Interviewer: The target is a DUF4168 domain-containing protein from a Spirochaetaceae bacterium.

Target sequence: MKKLLIAMCAIALTAGMGFAQDMFPGEAPAQIEVGDTELMQFVDALREVEKVQVATQQDMLAVLDDQGISTERFNELYQAEHSPEFELDQPLSAEEENRYRVAEQELQAIQQEAQVQMSQAVEDEGIGVERFNEIYVALTQDPELQQRVQQLIN

Starting binder: SEAKEMAKAEMEEALKELQEEMAETQKEIEEAGEENKEELKKKLAELVFKYIFYEAYYNVFLA

Predicted starting complex, target first:
Amino acid sequence: MKKLLIAMCAIALTAGMGFAQDMFPGEAPAQIEVGDTELMQFVDALREVEKVQVATQQDMLAVLDDQGISTERFNELYQAEHSPEFELDQPLSAEEENRYRVAEQELQAIQQEAQVQMSQAVEDEGIGVERFNEIYVALTQDPELQQRVQQLIN
Amino acid sequence: SEAKEMAKAEMEEALKELQEEMAETQKEIEEAGEENKEELKKKLAELVFKYIFYEAYYNVFLA
């Protein structure tokens, strides 16, 4: 439930998209018709995608553990690199900078692998990536479709 | 911490921008001629999976 709710919460965090639909009625979401059988295939694919997402989170945690960098310190180093006005509380040593750079490179590799794994997980369920994406986007805009998906999850 | 709150705000904005780009790309697919649809569908797939990855990042680093 929590794992599936995380994906549904991310979809629900698109309240701005729902608001944008209200502001632009002529751009109402394309009405897609999804039968119950196809929606079940989508839900099965979504569950497999969420398994990849959870494994990806575990991989990211392992990178930080391997490099001896806490999530808090990683956030500080990232902000110092990308925000010129941000000042570190503790100085950055050459050793820590090297560990941060390795961690960042490994996180980028994890992202690339996750995209491949999610695409494969969707294809294995038979719905096809293009249709999965179409339904996924429609879910962000259609409360009735969201309710149907929620009922199928349990 | 200040770094976590800054990163949280940035990621929330990035997620919002991704959702908007996903919706726009889907509309472009519906309006496109057949020659252009394939490229746009590839773009949409990249956006959707990037969005899901950013959620994972949020849960690890920012939650």

Designer: All structures here are computed, and each change in binding reflects a prediction of the variant's interface, not a measurement.

Interviewer: What does the replacement F53Y do in the binder's second helix?

Designer: The modelled interface improves greatly. Like phenylalanine, Tyr53 rests against the target's Thr56, Met60, Ile110 and Gln111, but it adds a hydrogen bond to the backbone of Leu107. A ring with a polar tip seems to suit this partly polar site. This mutant becomes the template, the best design so far and the base for further replacements.

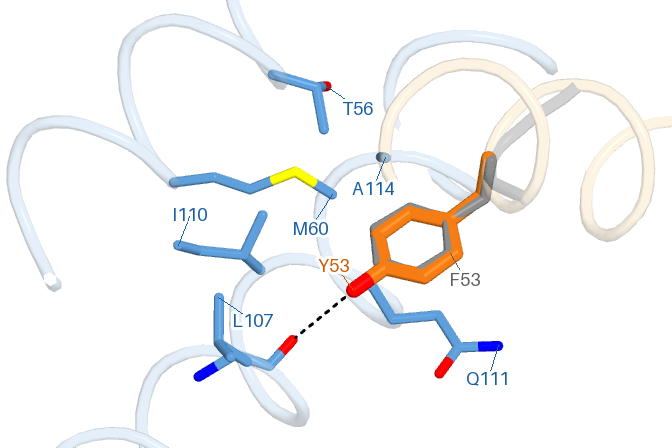
F53Y, with the old side chain gray, the new one orange, and target residues including Met60, Leu107 and Gln111 blue. Throughout, dashed lines are the polar contacts of just the one model drawn; the text goes by what most predictions agree on, which may be fewer bonds.

Interviewer: What about A7K with K41R?

Designer: The modelled interface is essentially unchanged, so the template stays. Lys7 reaches beyond alanine to hydrogen-bond with the target's Tyr78, while Arg41 loses lysine's salt bridge to the target's Glu130. Gain and loss may cancel.

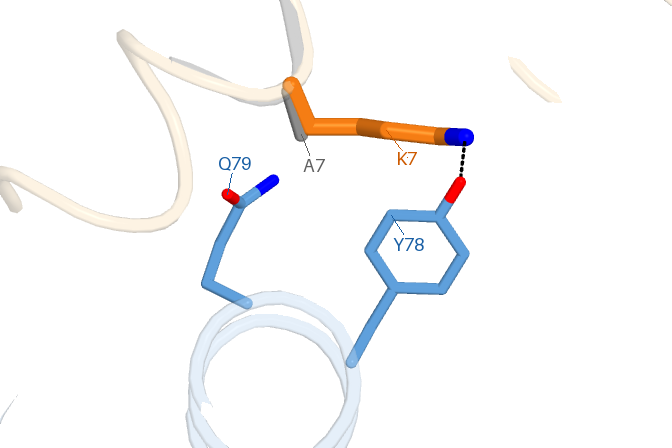
A7K beside the target's Tyr78 and Gln79.

Interviewer: And F49Y, Y53F and A56L together?

Designer: The modelled interface deteriorates. Tyr49 gains a hydrogen bond to the target's Asn133, and Leu56 shifts from the target's Gln57 toward Gln53, Thr56 and Met60. Phe53, however, gives up the backbone bond. Undoing the earlier gain probably contributes, though it isn't isolated here.

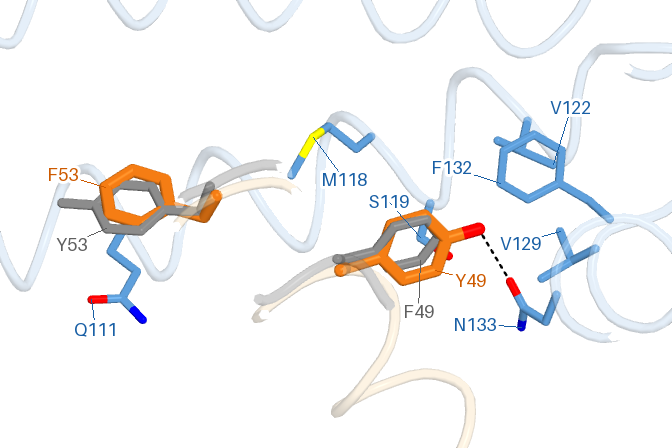
F49Y and Y53F with the target's Gln111, Met118 and Asn133.

Interviewer: What happens with Y53W alone?

Designer: The modelled interface deteriorates sharply, and the binder has no reliable placement. Tryptophan is bulkier and lacks the hydroxyl, so it may fit poorly between the target's Met60 and Gln111.

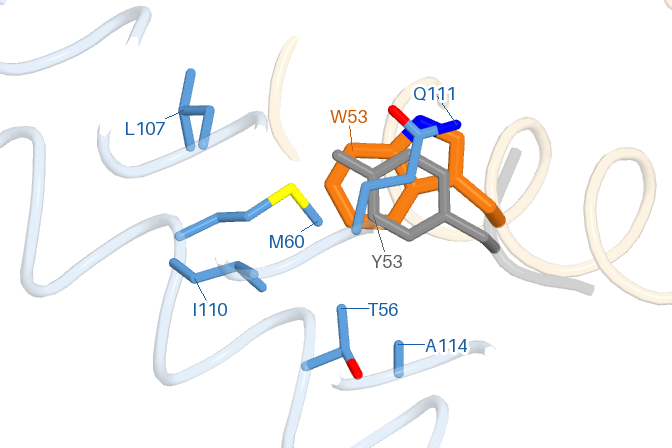
Y53W among the target's Thr56, Met60 and Gln111.

Interviewer: How about Q19E, I52F and L62P?

Designer: Here the modelled interface deteriorates. Glu19 loses glutamine's faint contacts, Phe52 reaches the target's Phe132, and Pro62, like leucine, only grazes the target's Asn75. The binder's first helix also loses contacts with the target's Asn75, Gln79 and Phe86. Proline could disturb the second helix's end, but no single cause is established.

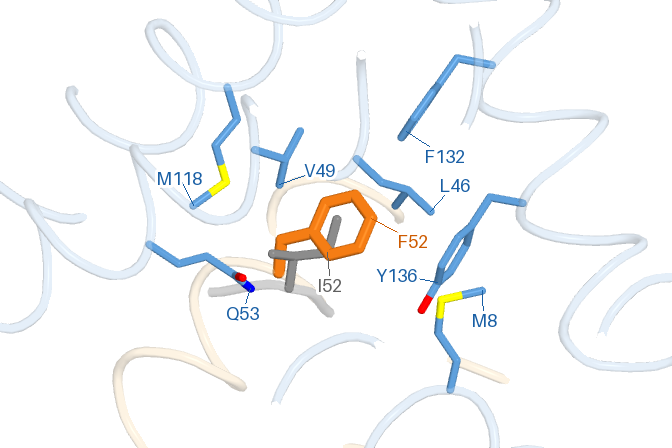
I52F near the target's Val49, Met118, Phe132 and Tyr136.

Interviewer: What comes of A23W, E55V and F61H?

Designer: A large deterioration of the modelled interface, with no dependable binding arrangement. Tryptophan adds bulk where alanine only skims the target, and valine cannot make Glu55's hydrogen bond to the target's Gln53. Histidine brings polarity to the hydrophobic pocket holding Phe61, formed by the target's Met60, Leu64, Phe74 and Leu107. Any could contribute.

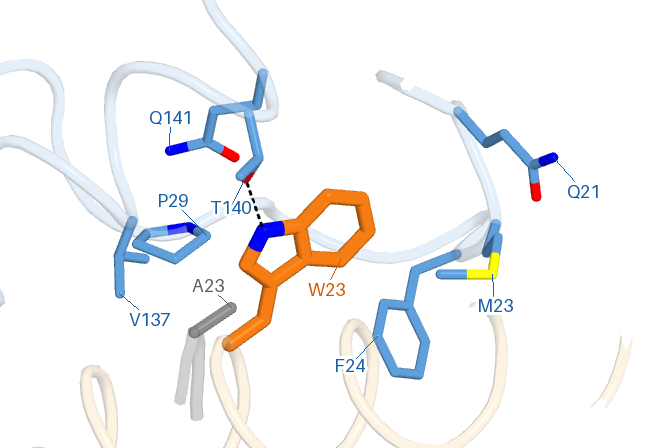
A23W near the target's Phe24, Val137 and Gln141.

Interviewer: Take L44I, V60T and L62N.

Designer: The modelled interface deteriorates badly, leaving the binder's position uncertain. In the template, Leu44 lies against the target's Asn133 and Val137, and Val60 against its Gln57, Met60 and Leu61. Isoleucine reshapes the first contact and threonine makes the second more polar, either of which might hurt. Leu62 has little contact to lose.

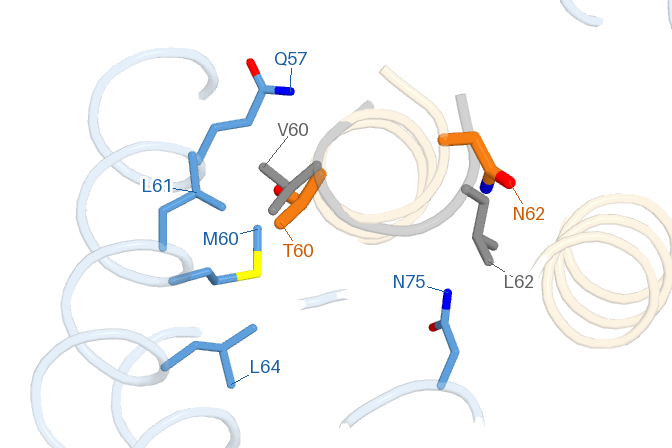
V60T and L62N near the target's Met60, Leu61 and Asn75.

Interviewer: And M6K, K41R and A45S?

Designer: The modelled interface holds steady, as does the template. Ser45 turns a glancing contact into a hydrogen bond with the target's Asn133. Meanwhile, Lys6 loses methionine's contact with the target's Phe86, and Arg41 again lacks the salt bridge.

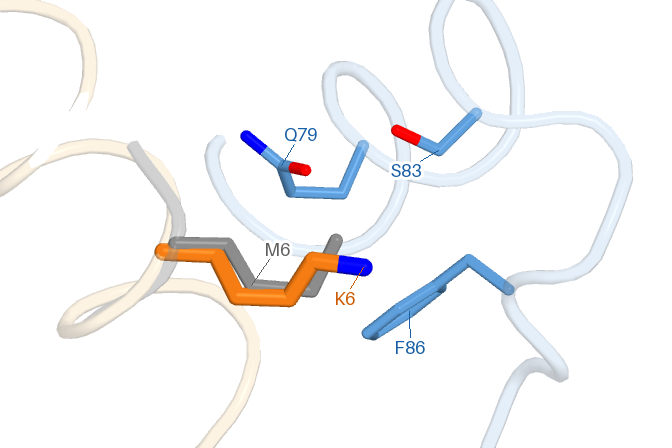
M6K by the target's Gln79, Ser83 and Phe86.

Interviewer: What does Y53L do alongside A56Q?

Designer: The modelled interface deteriorates severely, and no trustworthy complex emerges. Leucine removes both ring and hydroxyl at position 53, while glutamine may crowd the spot where Ala56 meets the target's Gln57.

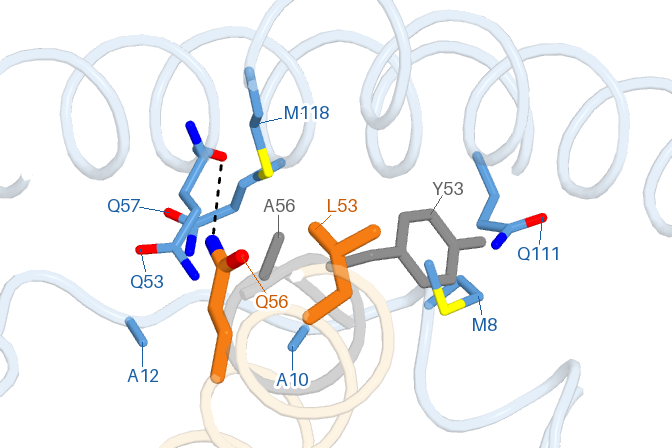
Y53L and A56Q near the target's Gln53, Gln57 and Gln111.

Interviewer: Consider E24W, E55V and Y57M.

Designer: With these, the modelled interface deteriorates. Trp24 finds a new contact with the target's Met23, and Met57 keeps tyrosine's contact with its Met60. But Val55 loses the hydrogen bond to the target's Gln53, and the binder's Phe61 slips from Met60 and Leu107 in its pocket. These losses plausibly outweigh the gains.

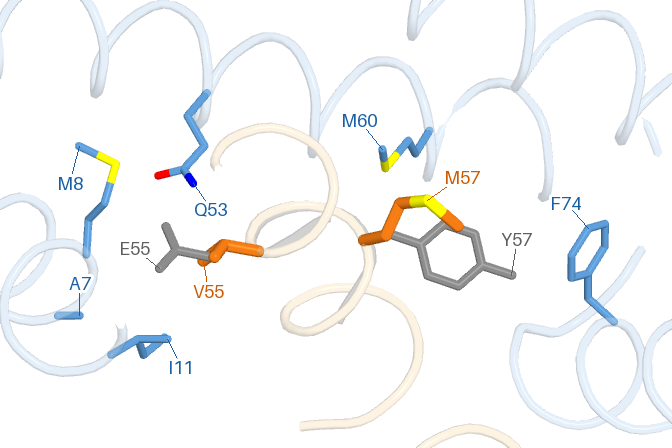
E55V and Y57M with the target's Ile11, Gln53 and Met60.

Interviewer: What about F49L by itself?

Designer: The modelled interface deteriorates dramatically, without a credible placement. Phe49 spans the target's Gln115, Met118, Ser119, Val122 and Val129. Leucine is hydrophobic too, but probably too small to fill that space.

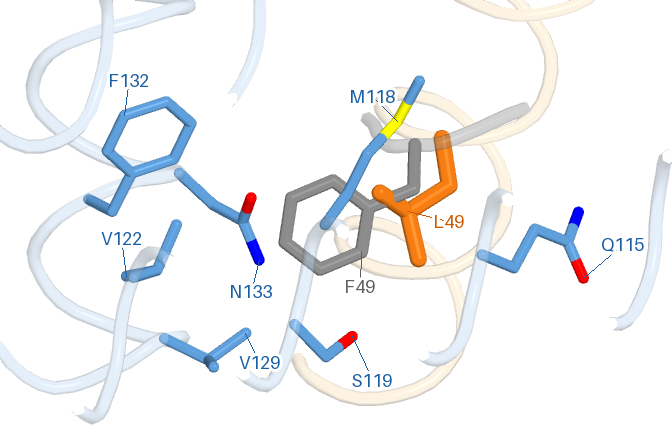
F49L among the target's Met118, Val122, Val129 and Phe132.

Interviewer: And V48Y, A56N and F61W?

Designer: Again the modelled interface deteriorates heavily, and the docking is unresolved. All three enlarge contacting residues: Val48 by the target's Asn133 and Tyr136, Ala56 by its Gln57, and Phe61 in its pocket. Crowding is a reasonable guess.

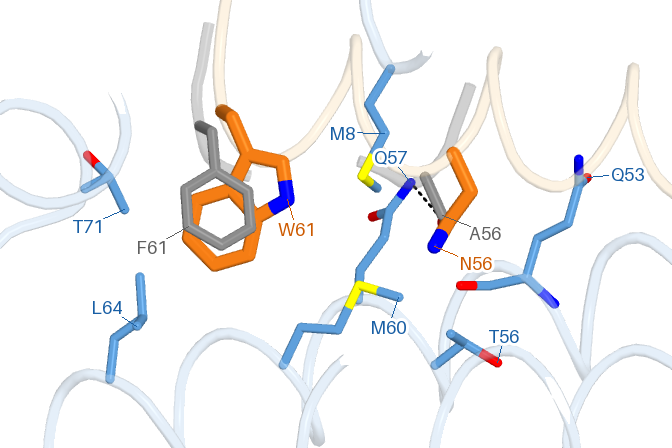
F61W and A56N near the target's Gln57, Met60 and Leu64.

Interviewer: How do E20R, E55K and F61Y fare?

Designer: The modelled interface deteriorates steeply, with no convincing fit. Charge reverses at Glu20, which hardly contacts the target, and at Glu55, the partner of the target's Gln53. Tyr61 may also bury a hydroxyl in hydrophobic surroundings. Their effects can't be separated.

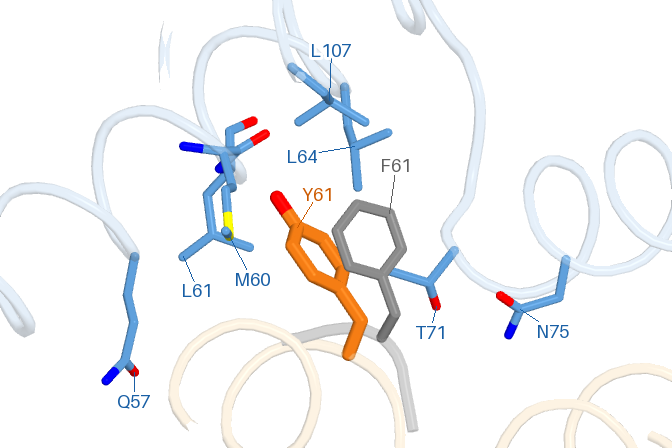
F61Y, laid onto the earlier design's pose, near the target's Leu64, Thr71 and Leu107.

Interviewer: What about Q19L with A45S?

Designer: The modelled interface improves, and both enter the template. Where glutamine makes only light contact, Leu19 nestles against the target's Phe19, Met23, Phe24 and Thr140, a largely hydrophobic patch. Ser45 hydrogen-bonds to the target's Asn133, and the binder's Met22 regains contact with the target's Tyr136 and Val137. Neither replacement is isolated. Tyr53's backbone bond disappears, so that bond may not be tyrosine's whole advantage.

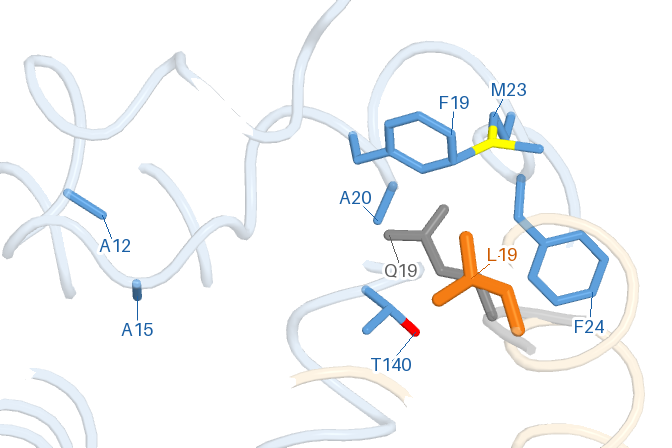
Q19L beside the target's Phe19, Met23, Phe24 and Thr140.

Interviewer: And L15I, Y53W and F61N?

Designer: The modelled interface deteriorates markedly, and the binder shifts. Ile15 picks up the target's Phe19, but Trp53 trades the target's Ile110 and Gln111 for Met118, and Asn61 no longer engages the pocket. Tryptophan is already unfavorable alone, and losing the ring at 61 probably compounds that.

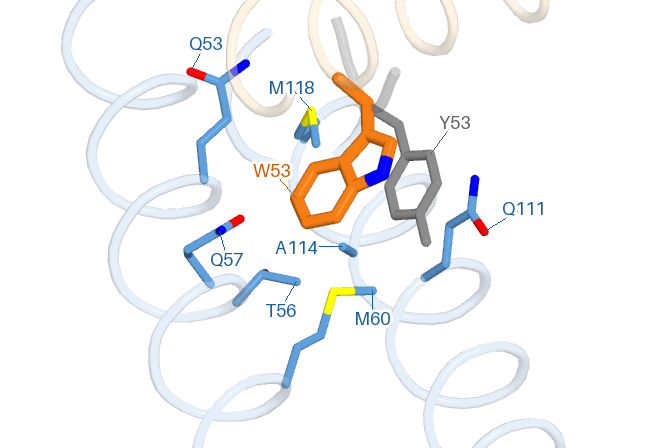
Y53W among the target's Thr56, Met60, Gln111 and Met118.

Interviewer: What happens with E2K, I52L and Y57K?

Designer: The modelled interface improves, so all three join the template. Lys2 and Lys57 keep their predecessors' contacts with the target's Phe86 and Met60, respectively. Leu52 retains the target's Val49, Met118 and Tyr136 and the backbone bond to Gln53, which the binder's Ala56 now also touches. Such similar contacts don't explain the gain.

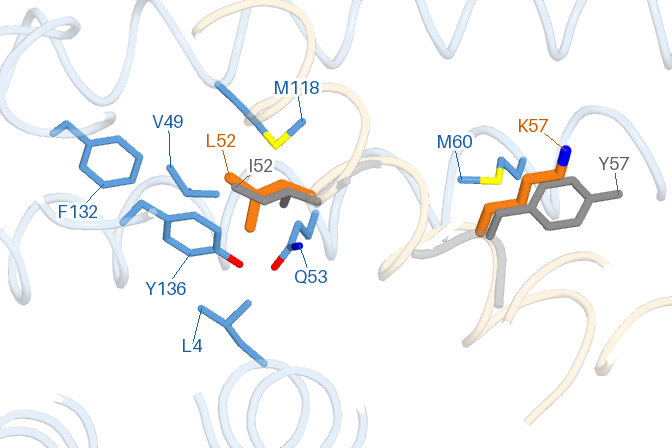
I52L and Y57K near the target's Val49, Gln53, Met60 and Tyr136.

Interviewer: How about F49Y with Y51W?

Designer: The modelled interface deteriorates, despite new hydrogen bonds from Tyr49 to the target's Asn133 and from Trp51 to its Tyr136. Both keep the old packing, though the binder's Lys57 leaves the target's Met60. The contacts offer no clear explanation.

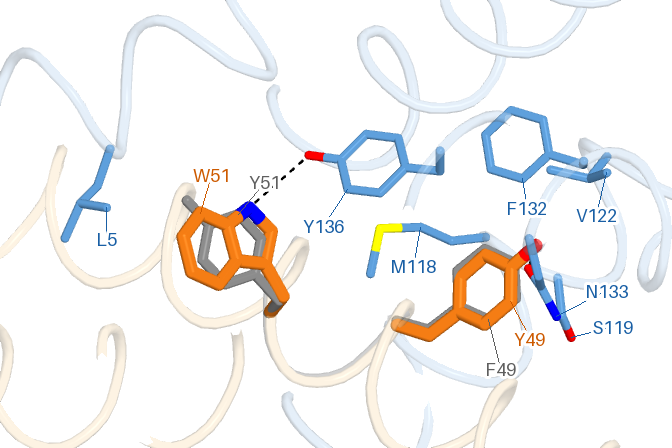
F49Y and Y51W with the target's Met118, Asn133 and Tyr136.

Interviewer: And A3N, L19V and Y53L?

Designer: For this mutant the modelled interface deteriorates greatly. Asn3 hydrogen-bonds to the target's Asp89 but abandons alanine's seat against Asn75, Glu76, Gln79 and Phe86. The shorter Val19 just brushes the target's Thr140, and Leu53 keeps its Gln111 while losing Thr56 and Met60. Packing thins at all three sites, the likely cost.

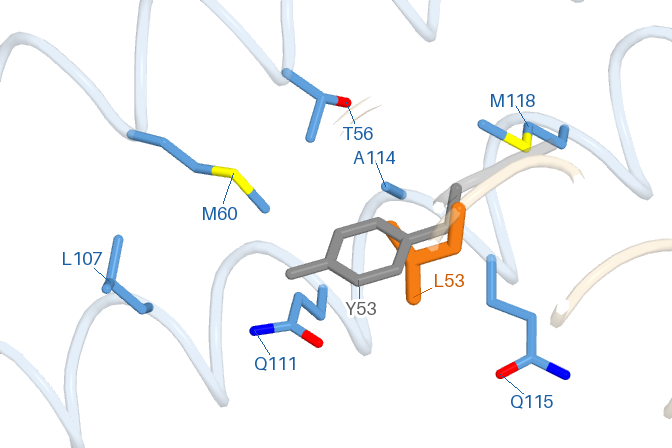
Y53L near the target's Thr56, Met60 and Gln111.

Interviewer: What do L19M, M22Y and K41R do?

Designer: The modelled interface deteriorates substantially. Met19 moves from the target's Thr140 to its Met23 and Phe24, Tyr22 swaps the target's Tyr136 for Phe24 and Pro25, and Arg41 lacks the salt bridge. The binder's Gln26 and Leu44 also lose the target's Val137. Since K41R appears in neutral mutants, the first-helix replacements are likelier causes.

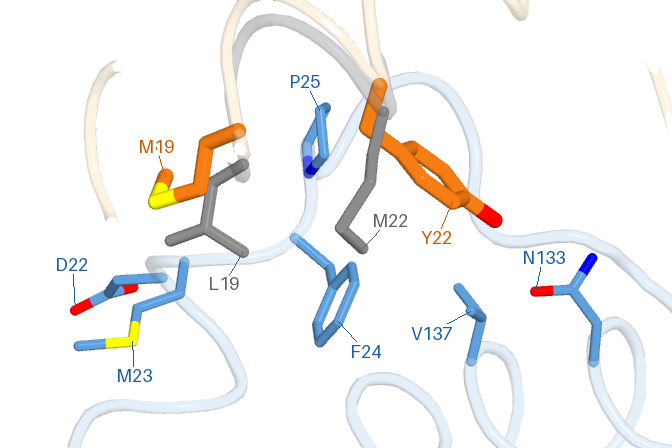
L19M and M22Y, with the old binder laid onto the new pose, near the target's Met23, Phe24 and Val137.

Interviewer: Which design comes out best overall?

Designer: The template carrying E2K, Q19L, A45S, I52L, F53Y and Y57K. Its modelled interface is confidently predicted and greatly improved over the start.

Final binder: SKAKEMAKAEMEEALKELLEEMAETQKEIEEAGEENKEELKKKLSELVFKYLYYEAKYNVFLA

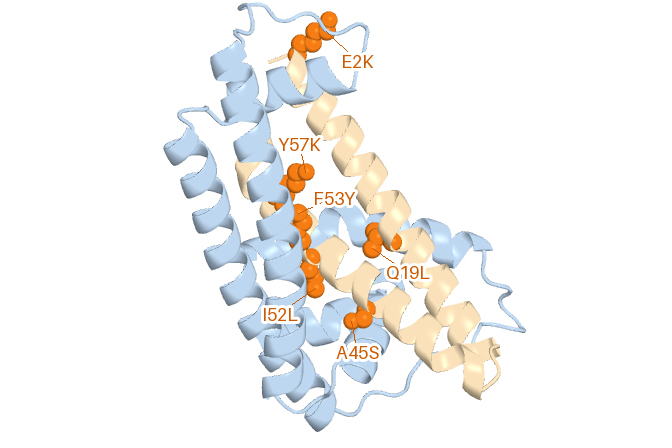
The final complex, with the target pale blue, the binder pale orange and the changed side chains as orange spheres.

Interviewer: So what does this target want from a binder?

Designer: The predictions favor three aromatic anchors on the binder's second helix. Phe49 fills the site around the target's Met118 and Val122, Tyr53 sits by its Met60 and Gln111, and Phe61 occupies the pocket around its Leu64 and Phe74. Single replacements support the first two, while evidence for Phe61 comes only from combinations.

Around them, the favored binder has aliphatic side chains at 44, 48, 52 and 60, a small Ala56, and Ser45 and Glu55 hydrogen-bonding to the target's Asn133 and Gln53. On the first helix, Ala3 lies by the target's Gln79 and Phe86, and hydrophobic Leu19 and Met22 cover its Thr140, Tyr136 and Val137.

The predictions most clearly disfavor leucine at 49 and tryptophan at 53. Mutants with tyrosine at 49, leucine at 53, a larger residue at 56, or any tested replacement at 55 or 61 also fall behind. Above all, they favor keeping the anchors well fitted, since extra hydrogen bonds alone do not reliably improve the modelled interface.